Engineer: This site on a helix-turn-helix domain from Faecalicoccus pleomorphus poses a mixed chemical problem. Charged side chains and an exposed loop backbone lie beside a few hydrophobic helix residues, and our nanobody has to suit both kinds of surface.

The target sequence is: MLLNIDKKETGKQIRRIMDEKGYTCKDIQNYLSLSCVQTVYRWLDGTNLPTLDNLYALSKLMGKPLDAFVVGVYAPDYPSIHIKEKQIQFYYA

The starting nanobody is: QVQLQESGGGLVQAGGSLRLSCAASAAISSFYRMGWYRQAPGKERAAAAAASRFGSGGAADSVKGRFTISRDNAKNTVYLQMNSLKPEDTAVYYCAADLDFYGDFDYWGQGTQVTVSS

Backbone model:
């Protein structure tokens, strides 16, 4: 079972938090001292993920924990019978 | 082409309150974001509070809990309620608006002076 970050949904989540807090892409560029604003655009459209350092800075800027920005792709939900580890237990549909 | 006009600035004692208004010449419901910035003497202009049309917005850490941004779409006006004012809040306060999510502020007001005396 491979766990991945869903780039598109993570980008949407970052956009959602920016909308809630009132940040534009230019604000993010300026705060992170990014050389071009298109870096932020690529995070939001799912082309790229922010680095861990960038996520940390976003967390501090927007007052949200790091994992509030990230959306993962997990294994299909199964009834939880013997998942002892953090095999990312989920949910029934 | 859009004009923003601030009002409500003035002189106030520390601990007091002021409400700034920013009237827009076009429907603010069409703007992605409106915000308030301030520039104290000798300092760079810094954000105080901003809100997109999708959320209630936020305020900078230095004024969080004391300043609240709100908007009245019917009056094309955005407000900054400033409570528990301190001398370090003395600045020229600017209203600004962005048409879209991706750009800089496209429009700025002329600014209104807020002076907080001790």
């Amino acid at each position: 079972m491979l766990l991945n970050i869903d780039k598109k949904e993570t980008g949407k989540q970052i956009r959602r938090i920016m909308d809630e807090k009132g940040y534009t892409c230019k604000d993010i560029q300026n705060y992170l001292s990014l050389s071009c604003v298109q870096t932020v655009y690529r995070w939001l459209d799912g082309t790229n993920l922010p680095t861990l350092d960038n996520l940390y800075a976003l967390s501090k800027l927007m007052g949200k924990p790091l994992d509030a920005f990230v959306v993962g792709v997990y294994a299909p939900d199964y009834p939880s019978i013997h998942i002892k580890e953090k095999q990312i237990q989920f949910y029934y549909a | 082409q859009v004009q923003l006009q601030e009002s409500g600035g003035g002189l106030v004692q520390a601990g007091g309150s002021l409400r700034l208004s920013c009237a827009a010449s076009a429907a603010i419901s069409s703007f992605y974001r409106m915000g308030w910035y301030r520039q104290a003497p000798g300092k760079e202009r810094a954000a105080a509070a901003a809100a997109s049309r999708f959320g209630s917005g936020g305020a900078a850490d230095s004024v969080k809990g004391r300043f609240t941004i709100s908007r009245d779409n019917a009056k094309n006006t955005v407000y900054l309620q400033m409570n528990s004012l301190k001398p370090e809040d003395t600045a020229v306060y600017y209203c600004a608006a962005d048409l879209d999510f991706y750009g800089d502020f496209d429009y700025w007001g002329q600014g209104t002076q807020v002076t907080v005396s001790s």

How do they meet?

Analyst: Every structure and outcome here is a computer prediction, with nothing measured in a lab. Numbering runs sequentially along each chain rather than following an antibody scheme.

In the binder's CDR1, Y32 hydrogen-bonds to target D19, while R33 bonds to the backbone of target G22 and forms a salt bridge with D27. In CDR2, F54 rests on target D19, and S52, G57 and G58 hydrogen-bond to the target backbone at D19, E20 and K21, respectively. In CDR3, F101 lies against target R15, M18, C25 and L44, and Y102 against target C25 and Y41.

Engineer: What does Y102T do in the binder's CDR3?

Analyst: The modelled interface deteriorates. Tyrosine covers target C25 and Y41, whereas the threonine design has no reliable placement. A short, branched side chain probably cannot replace the ring's broad surface. The starting design remains the incumbent, our best so far.

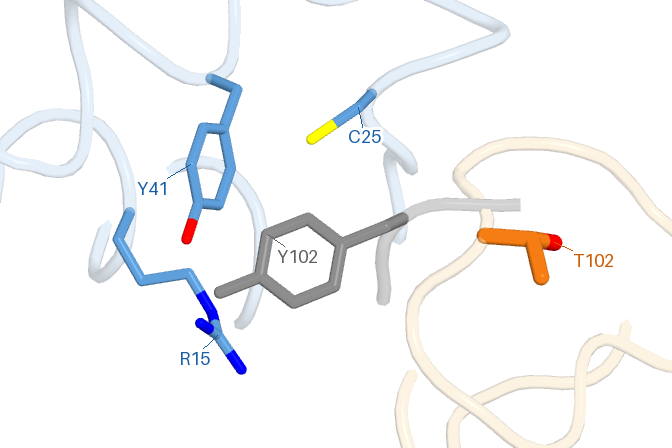
Y102T overlaid on the earlier pose near target R15, C25 and Y41, with the old side chain gray, the new one orange and target residues blue. These views use one predicted model apiece and draw its polar contacts as dashes; the description keeps to bonds found in a majority of the models.

Engineer: And D104E, in the same loop?

Analyst: The modelled interface improves, making this the incumbent. Aspartate only grazes target K26, and glutamate instead grazes target Y41. An extra methylene gives the same charge more reach, though such faint contacts do not explain the gain by themselves.

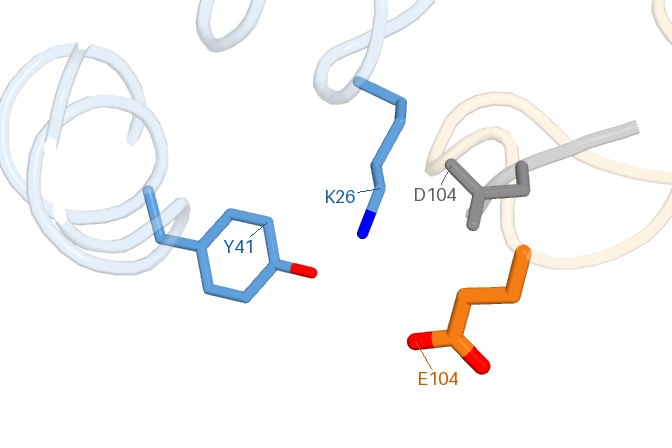
D104E with target K26 and Y41.

Engineer: What about G57K in CDR2?

Analyst: The modelled interface is essentially unchanged, so glycine stays. On this incumbent, neither residue keeps a steady hold on the target. Binder Y32 gains packing against target G22, and binder S56 bonds to the backbone of target E20, while binder S52 loses its bond to target D19. These shifts may offset one another.

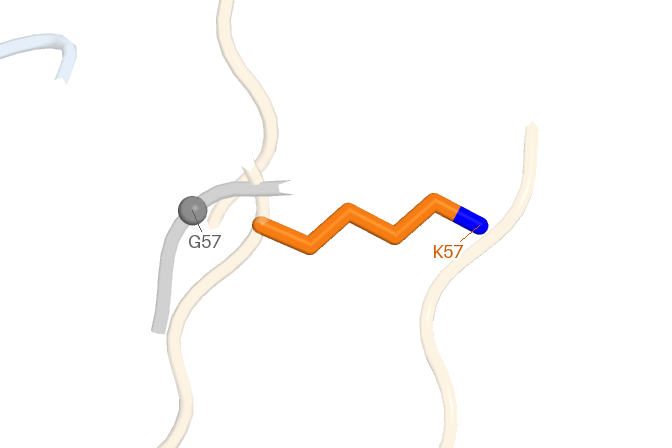
G57K, with the old binder overlaid on the new pose.

Engineer: How does Y102T fare with E104 present?

Analyst: The modelled interface deteriorates sharply. The incumbent's tyrosine touches target C25 and Y41 and makes a backbone-to-backbone hydrogen bond with target K26. With threonine the pose is uncertain, so the ring may also help hold that backbone in position.

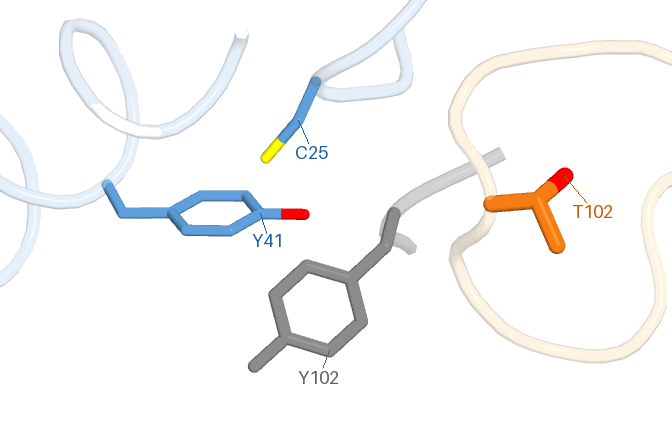
Y102T placed on the earlier pose beside target C25 and Y41.

Engineer: And the neighboring substitution, F101N?

Analyst: There is a large deterioration in the modelled interface. Phenylalanine nestles among target R15, M18, C25 and L44, its backbone bonded to that of C25. The asparagine design cannot be placed confidently. A small polar amide is probably a poor match for this largely hydrophobic patch.

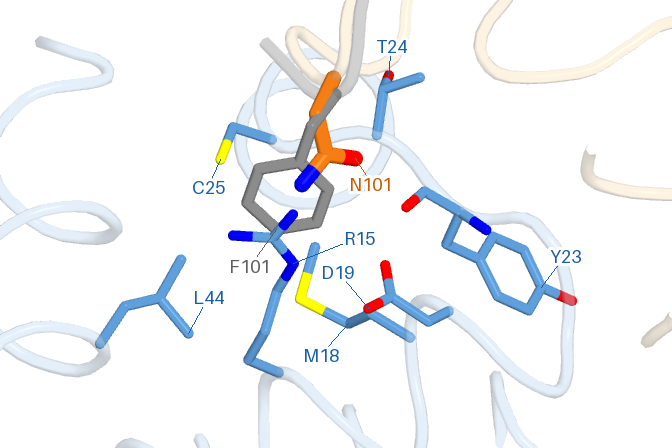
F101N overlaid on the earlier pose among target R15, M18, C25 and L44.

Engineer: What does F101Y do there?

Analyst: It improves the modelled interface and joins E104 in the incumbent. Tyrosine keeps the packing against target R15, C25 and L44 and the backbone bond, though not the contact with M18. Binder Y32 gains a bond to the backbone of target D19, and binder Y102 stops packing against target C25. The retained ring seems to preserve the anchor while the loops settle differently, but the new hydroxyl has no evident partner.

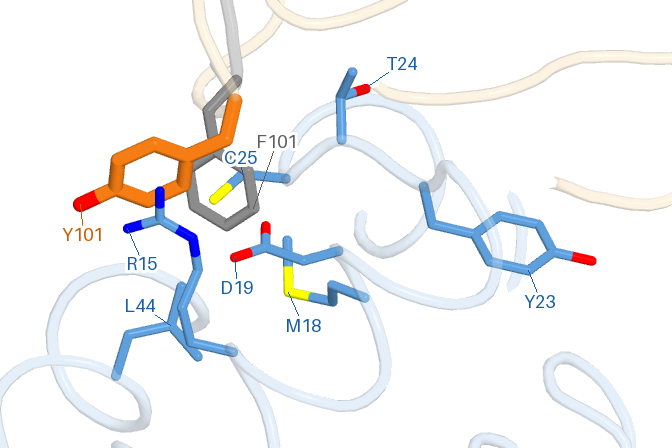
F101Y among target R15, M18, C25 and L44.

Engineer: With Y101 next door, what comes of Y102T?

Analyst: The modelled interface deteriorates severely. Here Y102 has just its packing against target Y41 and its backbone bond to target K26, yet threonine still leaves no dependable pose. That suggests its value goes beyond the earlier contact with target C25.

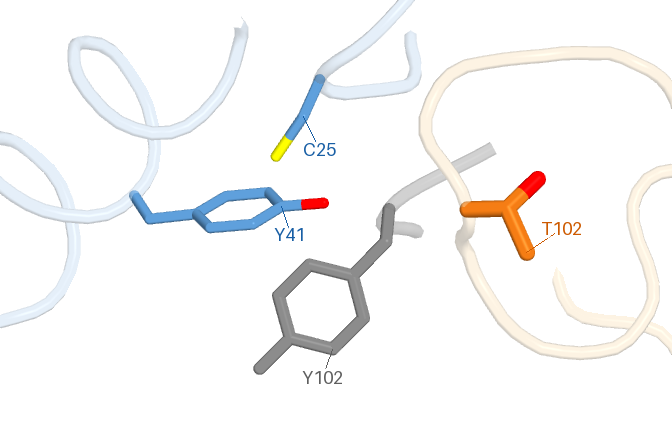
Y102T superimposed on the earlier pose, with target C25 and Y41.

Engineer: Over in CDR2, what is the effect of F54R?

Analyst: The modelled interface deteriorates, and F54 is kept. Phenylalanine lies against target D19, while arginine hardly reaches it and forms no salt bridge despite the opposite charge. Binder Y32 and S52 both lose bonds to that residue's backbone. Y32 gains packing with target G22 and Y23, and binder Y101 bonds to target R15, but apparently these do not compensate.

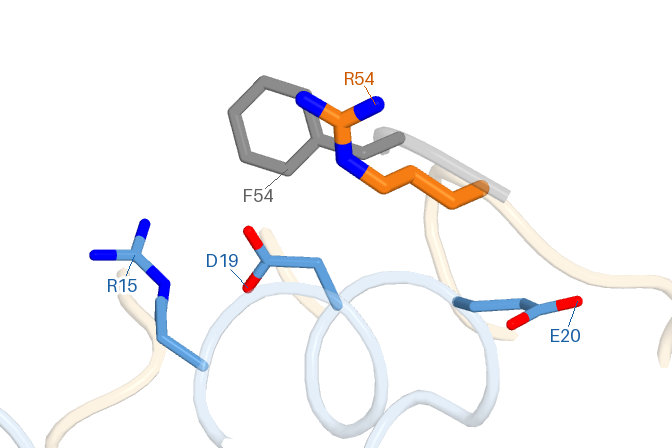
F54R with target R15, D19 and E20.

Engineer: How about Y102L in CDR3?

Analyst: With leucine, the modelled interface deteriorates greatly. Tyrosine's contacts with target Y41 and K26 give way to an unresolved pose. Since both leucine and threonine fall short, this position seems to need a broad aromatic side chain, beyond hydrophobicity alone.

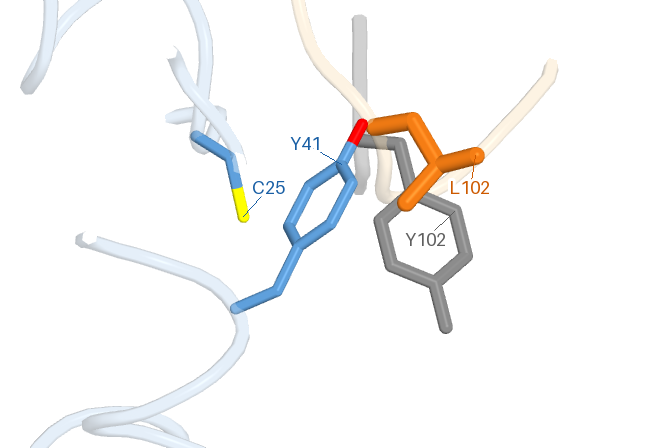
Y102L overlaid on the earlier pose beside target C25 and Y41.

Engineer: And D106P, farther along that loop?

Analyst: The modelled interface deteriorates steeply. D106 has no persistent target contact, so the contacts cannot explain why the proline design lacks a reliable pose. Proline restricts the backbone and removes its amide hydrogen, which could distort CDR3.

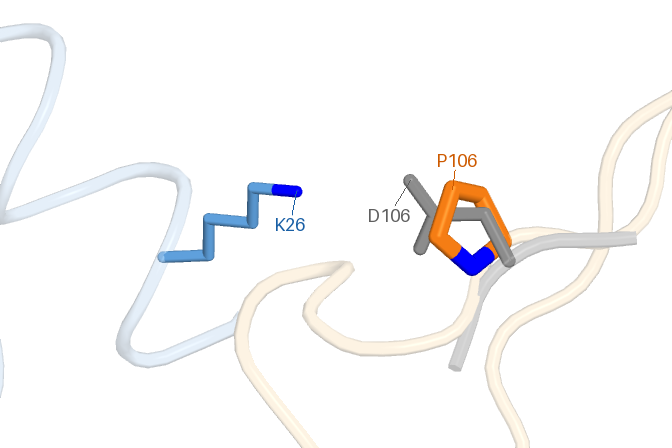
D106P placed on the earlier pose, with target K26.

Engineer: What happens with Y101P?

Analyst: This design's modelled interface deteriorates drastically. Tyrosine sits against target R15, C25 and L44 and pairs its backbone with C25, while proline yields no trustworthy placement. Losing the aromatic ring and constraining the backbone could undermine both interactions at once.

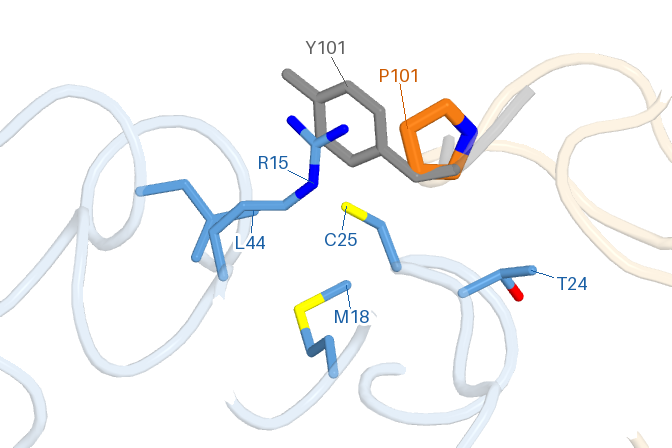
Y101P superimposed on the earlier pose near target R15, M18, C25 and L44.

Engineer: What does S56H do in CDR2?

Analyst: It makes the modelled interface deteriorate sharply. Serine merely brushes target E20, and the histidine design has no settled pose. The bulkier ring may crowd the loop, but that light contact offers little explanation.

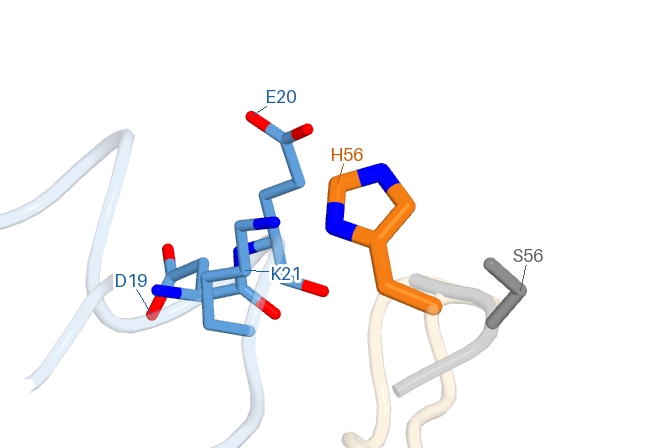
S56H overlaid on the earlier pose near target D19, E20 and K21.

Engineer: And A51Q, near the start of CDR2?

Analyst: The modelled interface deteriorates. Neither residue steadily touches the target, so the effect is probably indirect. Binder S56 gains contacts with target E20 and K21, but binder S52 loses its bond to target D19. Binder R53 also comes close to target R15, where the positive charges may repel.

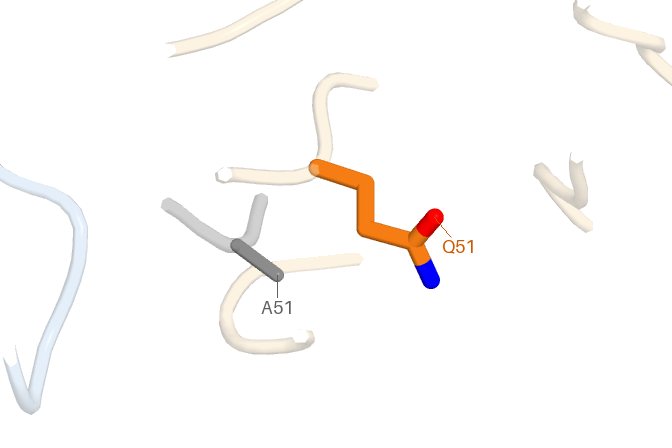
A close-up of A51Q in the binder.

Engineer: How does G57E turn out?

Analyst: The modelled interface deteriorates heavily, and the incumbent stands. Glycine now skims target E20 and K21, while glutamate leaves the placement uncertain. Lysine is tolerated here on an earlier incumbent, so repulsion from target E20 is a more plausible cause than size alone.

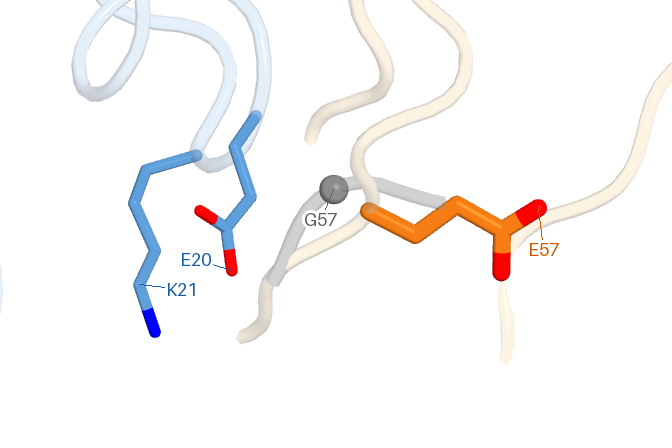
G57E placed on the earlier pose beside target E20 and K21.

Engineer: What about S52F, also in CDR2?

Analyst: The modelled interface improves greatly, and F52 enters the incumbent alongside Y101 and E104. Serine's hydrogen bond to the backbone of target D19 is exchanged for packing against target K21 and G22. Binder Y32 also gains packing with target Y23. Glycine leaves its backbone exposed, which plausibly gives a flat ring a surface to lie on.

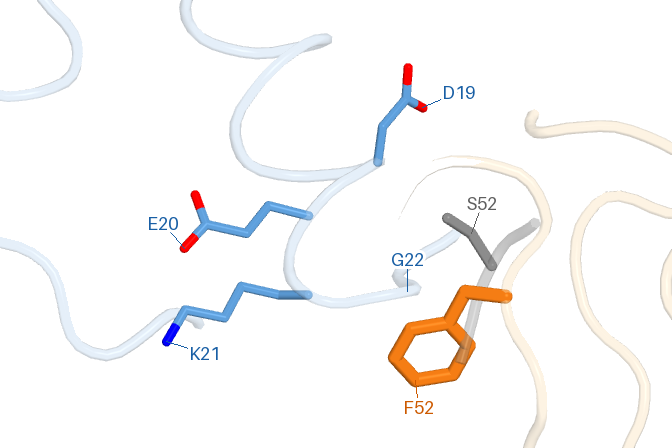
S52F with target D19, E20, K21 and G22.

Engineer: What does Y102T do on this incumbent?

Analyst: The modelled interface deteriorates severely. Tyrosine still packs with target Y41 and bonds to the backbone of target K26, and threonine again gives no credible pose. The added CDR2 packing apparently cannot stand in for this CDR3 contact.

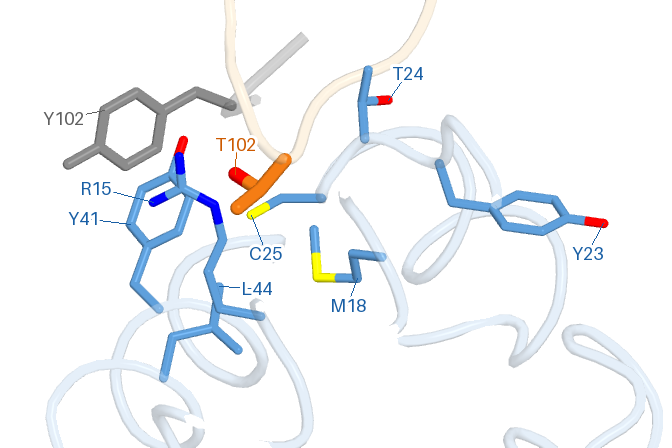
Y102T overlaid on the earlier pose, with target residues including R15, C25, Y41 and L44.

Engineer: And F52Y in CDR2?

Analyst: A large deterioration of the modelled interface follows. Tyrosine keeps the contact with target G22 but loses K21, and binder D98 no longer rests on target T24. The hydroxyl may need room or a polar partner that this spot lacks, displacing the ring. The same chemical change helps at binder position 101, so its value depends on the surroundings.

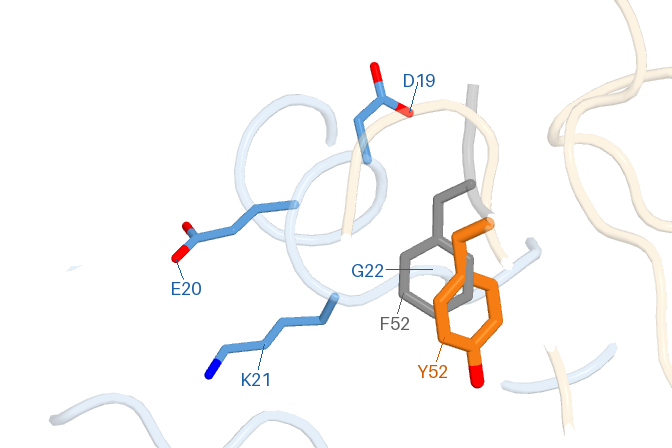
F52Y beside target D19, E20, K21 and G22.

Engineer: What does the CDR3 reversion E104D do?

Analyst: The modelled interface deteriorates, so glutamate stays. In this incumbent, E104 hydrogen-bonds to target Y41, which aspartate scarcely touches. Binder Y101 gains a bond to target R15 without making up the difference. This supports reach as the reason glutamate is favored.

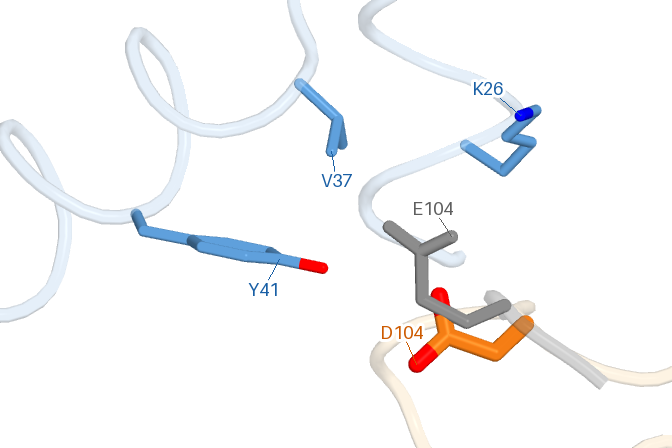
E104D with target K26, V37 and Y41.

Engineer: How does F52L fare in CDR2?

Analyst: The modelled interface deteriorates sharply. Phenylalanine spans target K21 and G22, whereas the leucine design has no reliable placement. Taken with serine and tyrosine, this points to a preference for a flat ring without a polar tip.

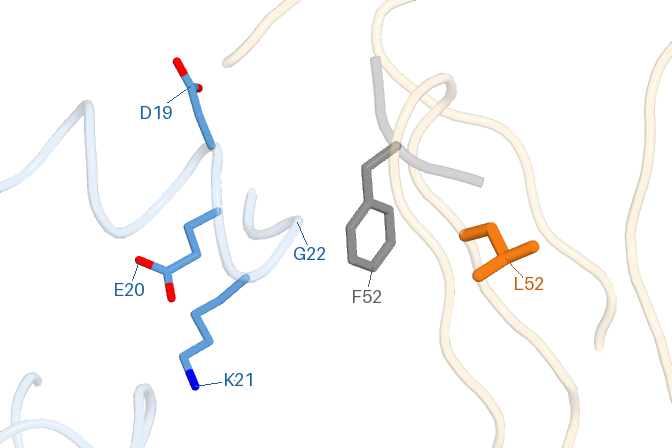
F52L superimposed on the earlier pose near target D19, E20, K21 and G22.

Engineer: Which design is best overall?

Analyst: S52F+F101Y+D104E. Its modelled interface improves greatly over the start and is predicted with confidence.

Its sequence is: QVQLQESGGGLVQAGGSLRLSCAASAAISSFYRMGWYRQAPGKERAAAAAAFRFGSGGAADSVKGRFTISRDNAKNTVYLQMNSLKPEDTAVYYCAADLDYYGEFDYWGQGTQVTVSS

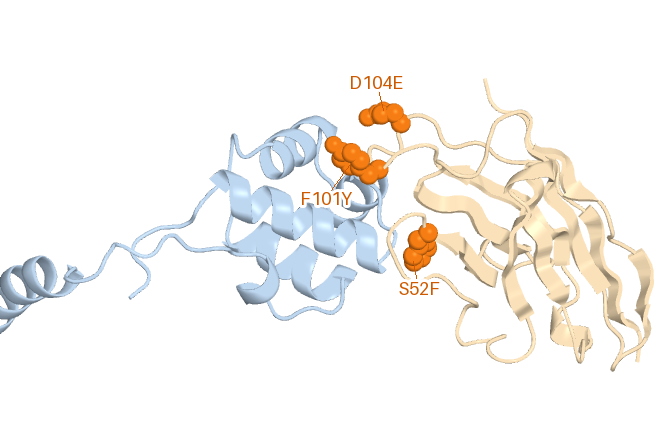
The whole final complex, with the target pale blue, the binder pale orange and side chains that differ from the start as orange spheres.

Engineer: So what does this target want from a binder?

Analyst: The predictions favor aromatic packing supported by hydrogen bonds to the target backbone. In CDR3, that means Y101 against target R15, C25 and L44, and Y102 against target Y41, with their backbones bonded to target C25 and K26. Binder position 104 does better with an acid long enough to reach target Y41. In CDR2, phenylalanine is favored at 52, over target K21 and G22, and at 54, against target D19. Binder Y32 bonds to the target backbone at M18, D19 and Y23, binder R33 pairs with target D27, and binder D98 rests on target T24, though no substitution tests these three.

The predictions argue against replacing the binder's rings at 52, 54, 101 or 102 with nonaromatic side chains, or adding a hydroxyl to the ring at 52. They also disfavor glutamine at 51, histidine at 56, glutamate at 57 and proline at 106, even though those binder positions make little or no direct contact with the target.